Mutating a minibinder against a Pseudovibrio UPF0102 protein

The target is the UPF0102 family protein SAMN05444141_103372 from Pseudovibrio, or possibly one domain of it.

Target sequence: MQDPQKTPRATKSNLLKKQAAYRKGLQAELKAEMLLRQAGWQILERRYKTKQGEIDLIAEQDQTIVFVEVKARRGVDDGLYAITQRSQRRIANAAREWVSHHHEVVGKTLRFDAVILPKHGEAQHFPNLFEAEIF

Starting binder, 94 residues: MSILEILEAIARLIGEGLSIEEIDFLLKILKFISKELWAEQDRLKEKLDESDGEDSEELEAAIKEIIMKRFEVNELKLELRKKKRELKKQEKKQ

Co-folded model of the target and the binder:
Amino acid sequence: MQDPQKTPRATKSNLLKKQAAYRKGLQAELKAEMLLRQAGWQILERRYKTKQGEIDLIAEQDQTIVFVEVKARRGVDDGLYAITQRSQRRIANAAREWVSHHHEVVGKTLRFDAVILPKHGEAQHFPNLFEAEIF
Amino acid sequence: MSILEILEAIARLIGEGLSIEEIDFLLKILKFISKELWAEQDRLKEKLDESDGEDSEELEAAIKEIIMKRFEVNELKLELRKKKRELKKQEKKQ
Repeated sequence: MQDPQKTPRATKSNLLKKQAAYRKGLQAELKAEMLLRQAGWQILERRYKTKQGEIDLIAEQDQTIVFVEVKARRGVDDGLYAITQRSQRRIANAAREWVSHHHEVVGKTLRFDAVILPKHGEAQHFPNLFEAEIF
Repeated sequence: MSILEILEAIARLIGEGLSIEEIDFLLKILKFISKELWAEQDRLKEKLDESDGEDSEELEAAIKEIIMKRFEVNELKLELRKKKRELKKQEKKQ
């Protein structure tokens, strides 16, 4: 016998929550993109998706390619805590796929950064948040 | 020897000139240290998530310290990889 708590009455609330989360994530990514552009980075990809993971932003400056995770959280520390080893593996897997289609980046420095947007205060860019072997 | 002492030693060695083989050895050490730091960070985060706030400030401070060490490890790895590329470029000119 199925649990009646799975009834459709919660479906509209779940959809509204998904829509709000999507919009909040997009706003955070746009702010992160502006911060990176102001620092001289050229955006190569947005929301690069694979079956094994997703990368919020891919950017280039000089001889460095950066794979960027964007987190909007109450505080900066909360954003740093939210980037787990599991997240690292998913981002690295997506990065390996992206690099497999962009052989021109061989020899460049590959970096994994975070941009954290606290509820109050300025966005912060954290270079070299984690490391993964891509090549 | 503490992790900080090891990192300080590696930083000094970078300034003294390293062979490619020495760089590869140091990168292996840093890979091991990175794995240990991630494992400790995950362990502390799990304890923080289980806490009712009683030890939260101490756990948060410990996690911050681990994150700071990870940043230093990552910076040393990046510097070593740049040095290795420079040395390989010099070998090709011969």

The site on the target includes a helical stretch around Asp77, Tyr81 and Gln85, a strand carrying Thr109 and Arg111, and a segment running from Phe126 to Phe135. The binder meets it with its second and third helices. All structures and effects on binding here are computed, and none is measured. Each variant is built on and compared with the best design so far, called the reference.

The first variant has arginine in place of Lys45, a second-helix residue resting against the target's Tyr81. With this mutation, what we see is tighter predicted binding. Arg45 hydrogen bonds to the backbone of Tyr81, plausibly because its longer side chain brings more donors within reach. Arg45 is carried forward.

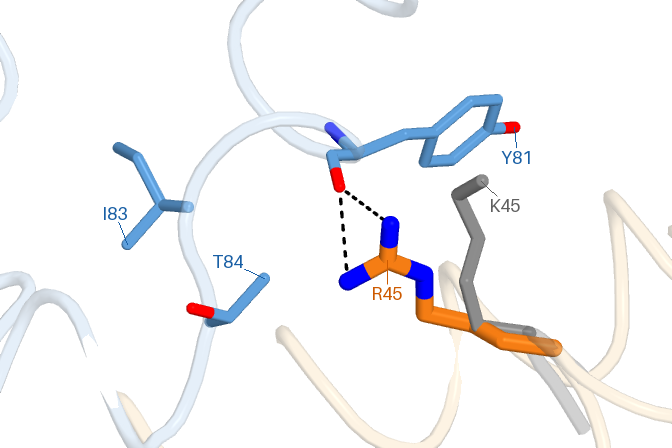
Arginine in place of Lys45 near the target's Tyr81, Ile83 and Thr84, with the old side chain gray, the new one orange and target residues blue. These views use one predicted model apiece and draw its polar contacts as dashes; the text follows the consensus of the predictions, so the two can differ.

Next is tyrosine in place of Trp38, which lies on the second helix against the target's Thr84, Gln85 and Gln88 and hydrogen bonds to Gln88. In the model, this mutant looks like a large step backward. The complex cannot be placed reliably, so the new contacts are unknown, but a single ring may cover too little of the surface the indole spans. Trp38 stays.

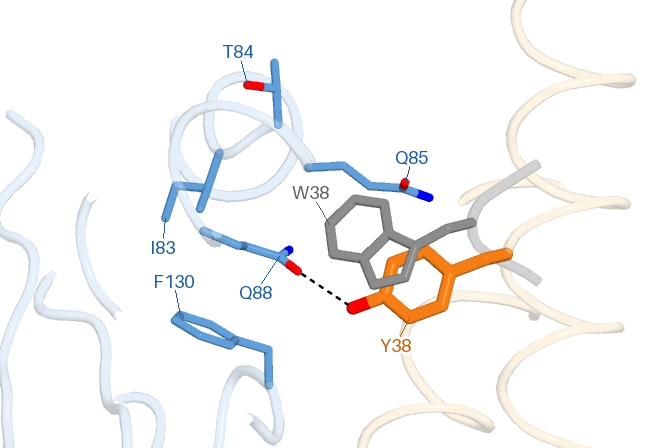
Tyrosine in place of Trp38, with the target's Ile83, Thr84, Gln85, Gln88 and Phe130.

On the third helix, a variant puts glutamate in place of Lys77 and valine in place of Arg85. The lysine forms a salt bridge with the target's Glu131, and the arginine hydrogen bonds to Thr109 and the Gly107 backbone. Prediction places the pair far below the reference, and no trustworthy arrangement emerges. Glutamate could repel Glu131, and valine has no side-chain donors, but the two effects cannot be separated. Neither mutation is kept.

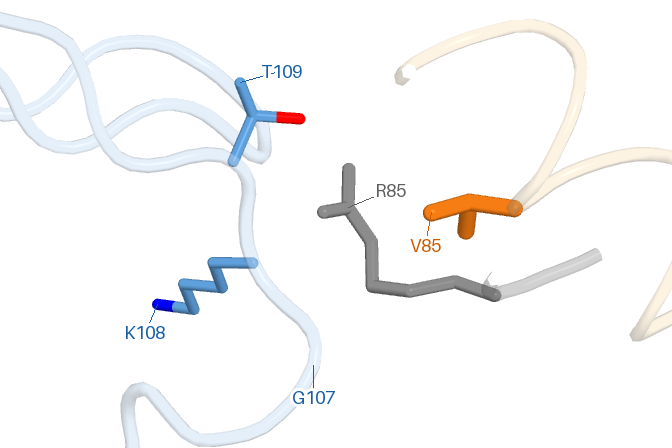
Valine in place of Arg85, with the target's Gly107, Lys108 and Thr109.

Then comes alanine in place of Phe71, whose ring sits midway along the third helix against the target's Phe126 and Leu129. The variant's predicted affinity increases greatly. Ala71 only grazes the target's Pro127 to Leu129, and the binder's Asn74 and Glu75 lose hydrogen bonds. In exchange, its Gln41 bonds to the target's Ile83 backbone, Asp42 bonds to Gln85, and Lys64 settles against Leu80. The rigid ring may have kept the helices from seating well. This becomes the reference.

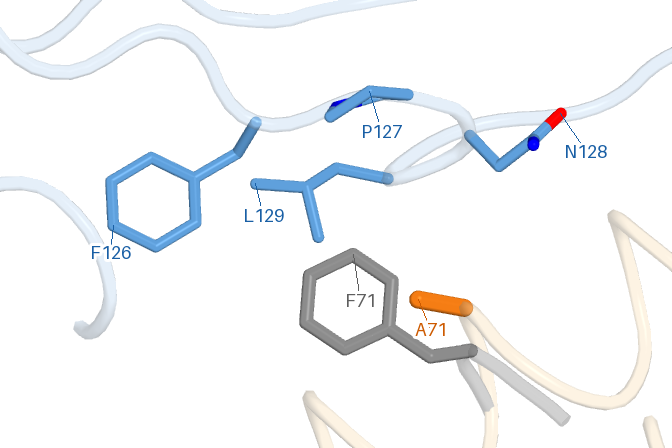
Alanine in place of Phe71, with the target's Phe126, Pro127, Asn128 and Leu129.

With serine in place of Lys82, a third-helix residue that just brushes the target's Thr109, modelled recognition is about equal to that of the reference. Ser82 makes no lasting contact, and there seems to have been little to lose. The reference is unchanged.

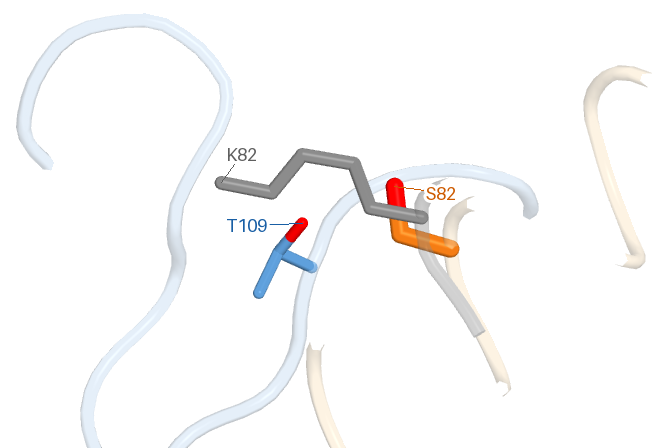
Serine in place of Lys82, with the target's Thr109.

Position 71 changes again, with glutamine in place of Ala71 and its faint contacts with the target's Pro127 to Leu129. This form is expected to grip about as tightly. Gln71 hydrogen bonds to the Pro127 backbone and lies against Asn128 and Leu129, while the binder's Lys64 leaves Leu80. A flexible side chain apparently fits here, so the trouble with phenylalanine may be shape as much as size. Ala71 is retained.

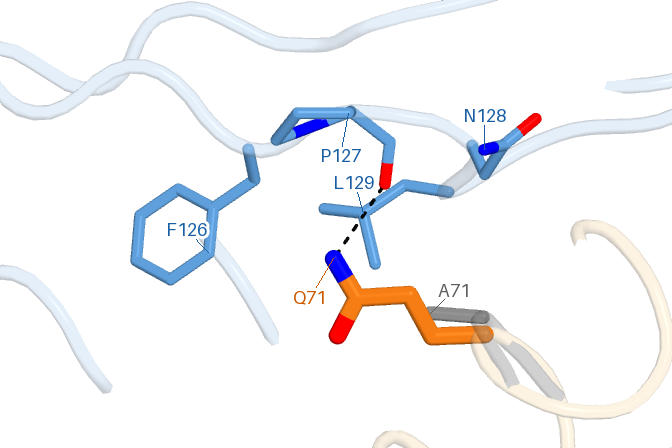
Glutamine in place of Ala71, with the target's Phe126, Pro127, Asn128 and Leu129.

Both old residues in the next variant touch the target's Tyr81: phenylalanine goes in place of Arg45, which bonds to its backbone, and lysine in place of Glu60, near the start of the third helix. Introducing them gives tighter predicted binding. Phe45 gives up the hydrogen bond but stays against the tyrosine, Lys60 repeats the glutamate's contacts, and the binder's Met68 leaves the target's Leu80. Aromatic packing or removal of a negative charge could explain the gain. Both are carried forward.

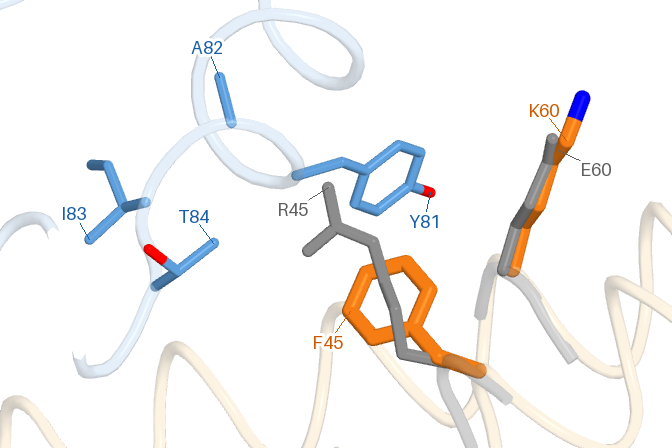
Phenylalanine in place of Arg45 and lysine in place of Glu60, with the target's Tyr81, Ala82, Ile83 and Thr84.

Arginine in place of Gln41 alters a second-helix residue now only lightly touching the target's Ile83. The mutant looks like a large step backward in the prediction. Arg41 hydrogen bonds to the backbones of Tyr81 and Ile83, and the binder's Trp38 and Ala71 gain contacts, though its Arg81 comes off the target's Glu133. These contacts do not explain the loss; burying a bulky charge may cost more than the bonds repay. Gln41 stays.

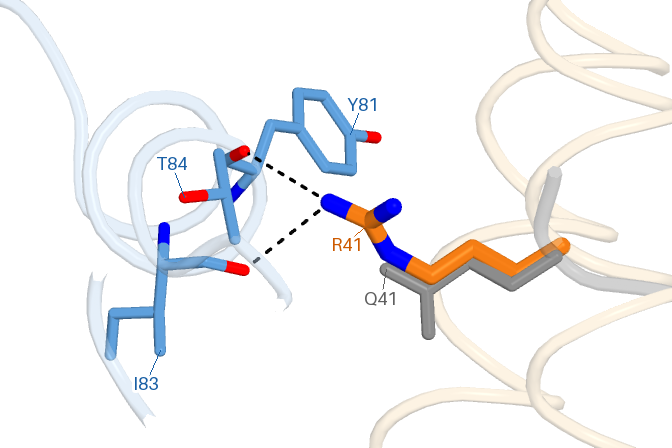
Arginine in place of Gln41, with the target's Tyr81, Ile83 and Thr84.

Another pair puts leucine in place of Lys60, beside the target's Tyr81, and methionine in place of Leu78, which rests on the target's Thr109 and Arg111. The calculation places this variant above the reference. Both positions keep their partners, and the binder's Arg85 adds a hydrogen bond to the target's Lys108 backbone. Leucine may suit the tyrosine ring, and flexible methionine may fit the strand more closely, but their shares are unknown. This is the new reference.

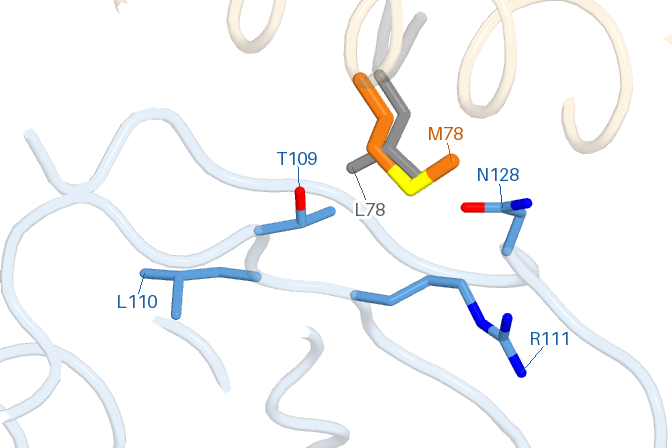
Methionine in place of Leu78, with the target's Thr109, Leu110, Arg111 and Asn128.

Tyrosine in place of Trp38 returns in this background, where the indole covers the target's Ile83, Thr84 and Gln85. Predicted affinity decreases sharply. Tyr38 merely skims Gln88 and Phe130. The binder's Phe45 loses Tyr81, and its Arg81 and Arg85 each lose a contact, despite gains at Met68, Glu75 and Lys82. Such scattered changes suggest that the tryptophan positions the whole binder, and it is retained.

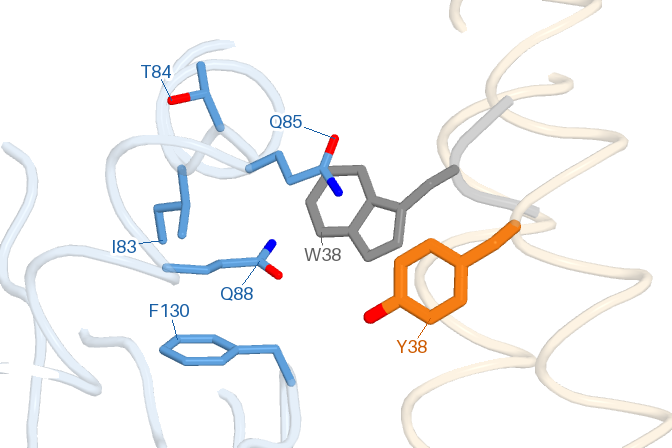
Tyrosine in place of Trp38, with the target's Ile83, Thr84, Gln85, Gln88 and Phe130.

Two starting residues come back together: glutamate in place of Leu60, which lies against the target's Tyr81, and leucine in place of Met78, over Thr109 and Arg111. Computed recognition is poorer than in the reference. Glu60 keeps the backbone hydrogen bond but no longer packs against the tyrosine. Leu78 has the same partners as methionine, yet the binder's Arg85 loses its bond to Lys108. Either loss could matter, and the reference stands.

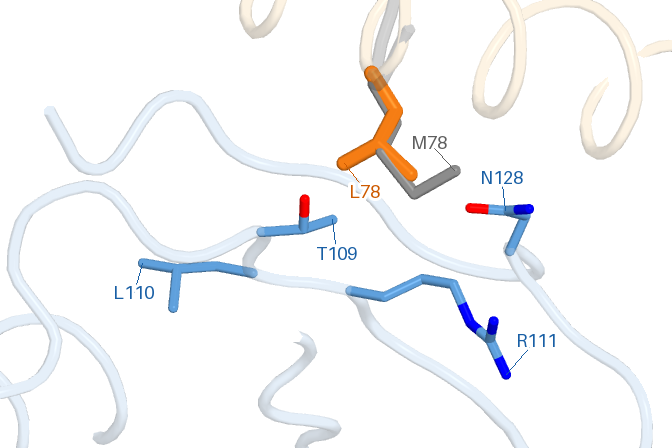
Leucine in place of Met78, with the target's Thr109, Leu110, Arg111 and Asn128.

The next variant has arginine in place of Phe45, the ring against the target's Tyr81, and serine in place of Glu75, which hardly reaches the target's Asn128. It is predicted to grip less tightly. Arg45 trades packing for a bond to the Tyr81 backbone, Ser75 remains marginal, and the binder's Asp42 bonds to Gln85. Lost aromatic contact is a plausible cause, though serine may contribute. Neither is adopted.

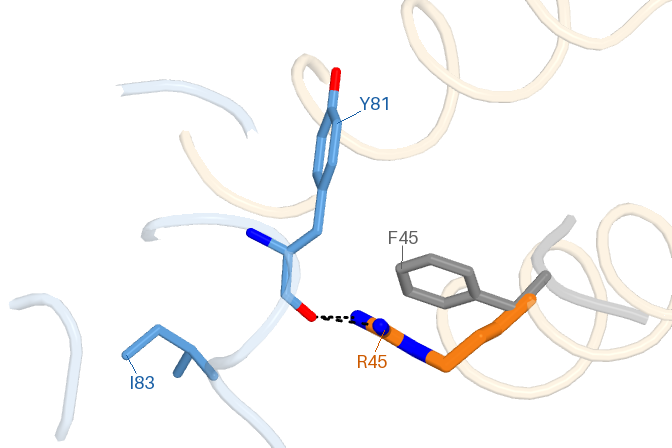
Arginine in place of Phe45, with the target's Tyr81 and Ile83.

If we introduce alanine in place of Lys93, at the far end of the third helix and clear of the target, predicted binding holds steady. Ala93 makes no contact either, as expected so far from the site. The reference keeps its lysine.

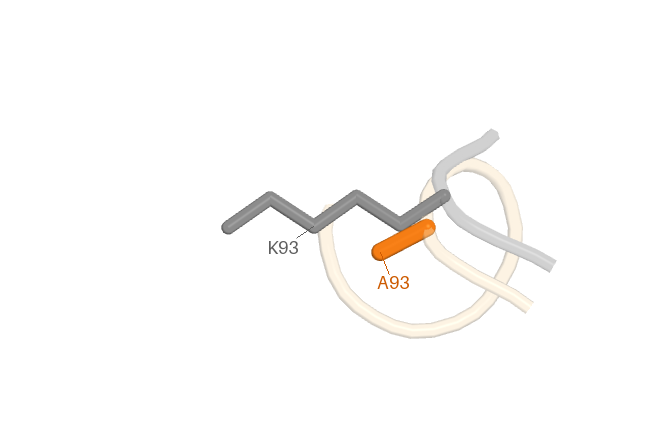
Alanine in place of Lys93, with no target residue near enough to be drawn.

Alanine in place of Leu48 shortens a second-helix side chain that has no regular partner on the target. In the model, it looks like a wash. Ala48 is also out of contact, and a new bond from the binder's Asp42 to the target's Gln85 brings no evident benefit. Leu48 stays.

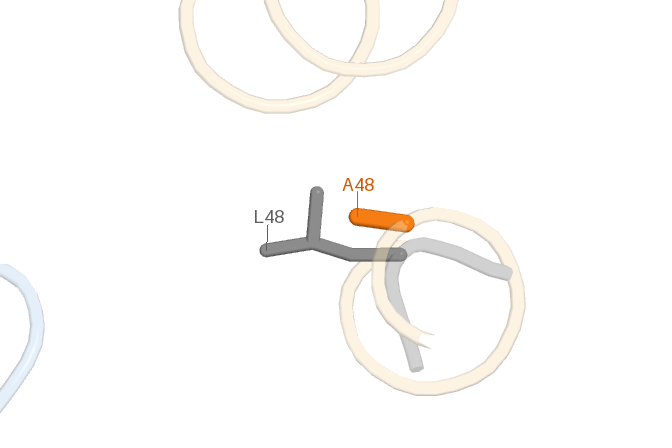
Alanine in place of Leu48, with no target residue near enough to be drawn.

Arginine in place of Lys64 changes a third-helix residue that lies against the target's Asp77 and Leu80 and forms a salt bridge with the aspartate. Prediction puts it about level with the reference. Arg64 preserves the bridge and the Leu80 contact, suggesting that either long cation serves. Lys64 is retained.

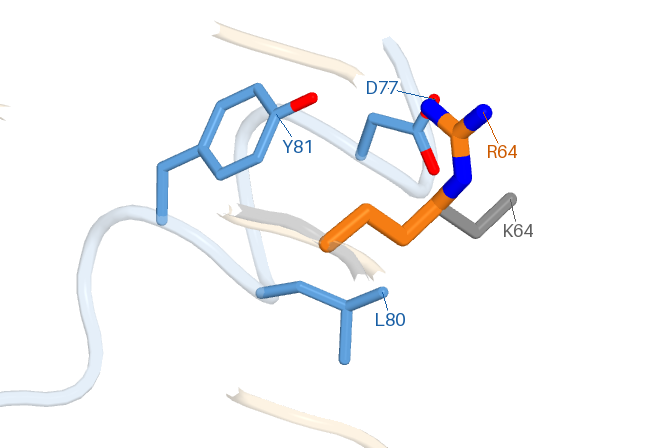
Arginine in place of Lys64, with the target's Asp77, Leu80 and Tyr81.

Arginine in place of Phe45, against the target's Tyr81, is now paired with leucine in place of Met68, a third-helix residue glancing off the target's Phe126. The variant's computed affinity falls steeply. Arg45 still meets Tyr81 and Leu68 presses on Phe126, but the binder's Trp38 loses Thr84, Leu60 loses its backbone bond and Lys64 loses Leu80. New contacts at the binder's Leu48, Glu75 and Lys82 do not compensate. Branched leucine may shift the binder, although it is not tested alone. Both mutations are dropped.

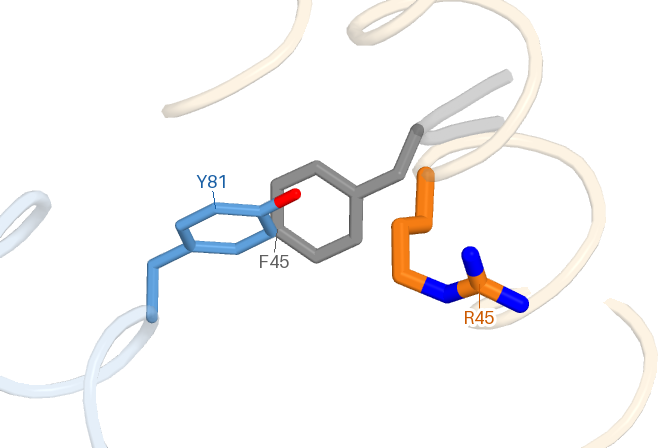
Arginine in place of Phe45, with the target's Tyr81.

A further variant combines tyrosine in place of Trp38, over the target's Ile83 to Gln85, with phenylalanine in place of Leu60, beside Tyr81. Predicted recognition is far poorer than in the reference. Tyr38 has no stable contact, and Phe60 touches Tyr81 without the backbone bond. The binder's Ile63, Arg81 and Arg85 lose contacts, while Met68 and Lys82 gain them. Tyr38 alone causes a large drop, so this says little about Phe60. The reference is unchanged.

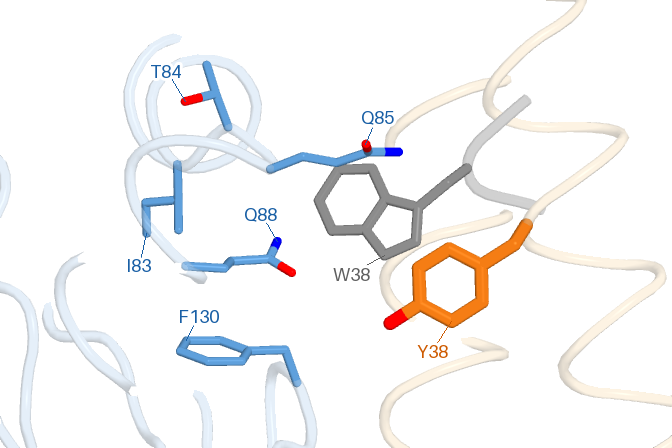
Tyrosine in place of Trp38, with the target's Ile83, Thr84, Gln85, Gln88 and Phe130.

Arginine goes in place of both Phe45, on the target's Tyr81, and Lys64, on Asp77 and Leu80. This form is modelled to grip less tightly. Arg45 touches and hydrogen bonds to Tyr81, while Arg64 keeps the salt bridge but leaves Leu80. The binder's Asp42 and Met68 gain contacts. Since Arg64 alone makes little difference, losing the ring at position 45 is the likelier cause. Neither mutation is kept.

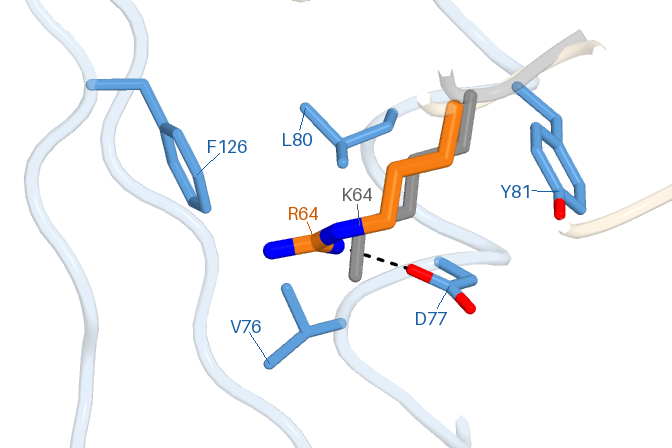
Arginine in place of Lys64, with the target's Val76, Asp77, Leu80, Tyr81 and Phe126.

The best design overall differs from the start by Phe45, Leu60, Ala71 and Met78. It is predicted to bind far better, with a confidently modelled interface.

Final sequence: MSILEILEAIARLIGEGLSIEEIDFLLKILKFISKELWAEQDRLFEKLDESDGEDSEELLAAIKEIIMKRAEVNELKMELRKKKRELKKQEKKQ

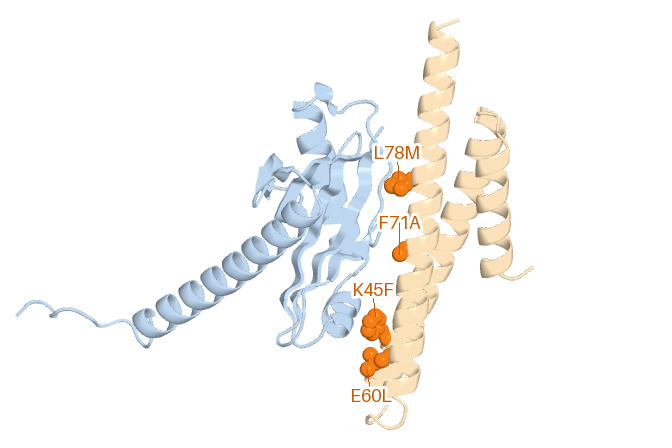
The whole final complex, with the target pale blue, the binder pale orange and side chains that differ from the start as orange spheres.

The predictions favor a binder with tryptophan at position 38 across the target's Ile83 to Gln85, and a nonpolar cluster of Phe45, Leu60, Ile63 and Ile67 around the target's Tyr81. They favor alanine or flexible glutamine at 71, and accept lysine or arginine at 64 opposite the target's Asp77. Farther along, the preferred binder meets the target's Glu131 with Lys77 and Arg81, bonds to the Asn128 backbone through Asn74, covers Thr109 and Arg111 with Met78, and bonds to Gly107 through Thr109 with Arg85. Support for Leu60, Met78, Lys77 and Arg85 comes from paired mutations, while Ile63, Ile67, Asn74 and Arg81 are supported by their contacts alone. Binder positions 48, 82 and 93 tolerate the small residues tried.

The predictions disfavor tyrosine at 38, arginine at 41, phenylalanine at 71, a return to arginine at 45, and Glu77 combined with Val85. An added hydrogen bond is no guarantee of a predicted gain, and how the helices seat against this target appears to matter more.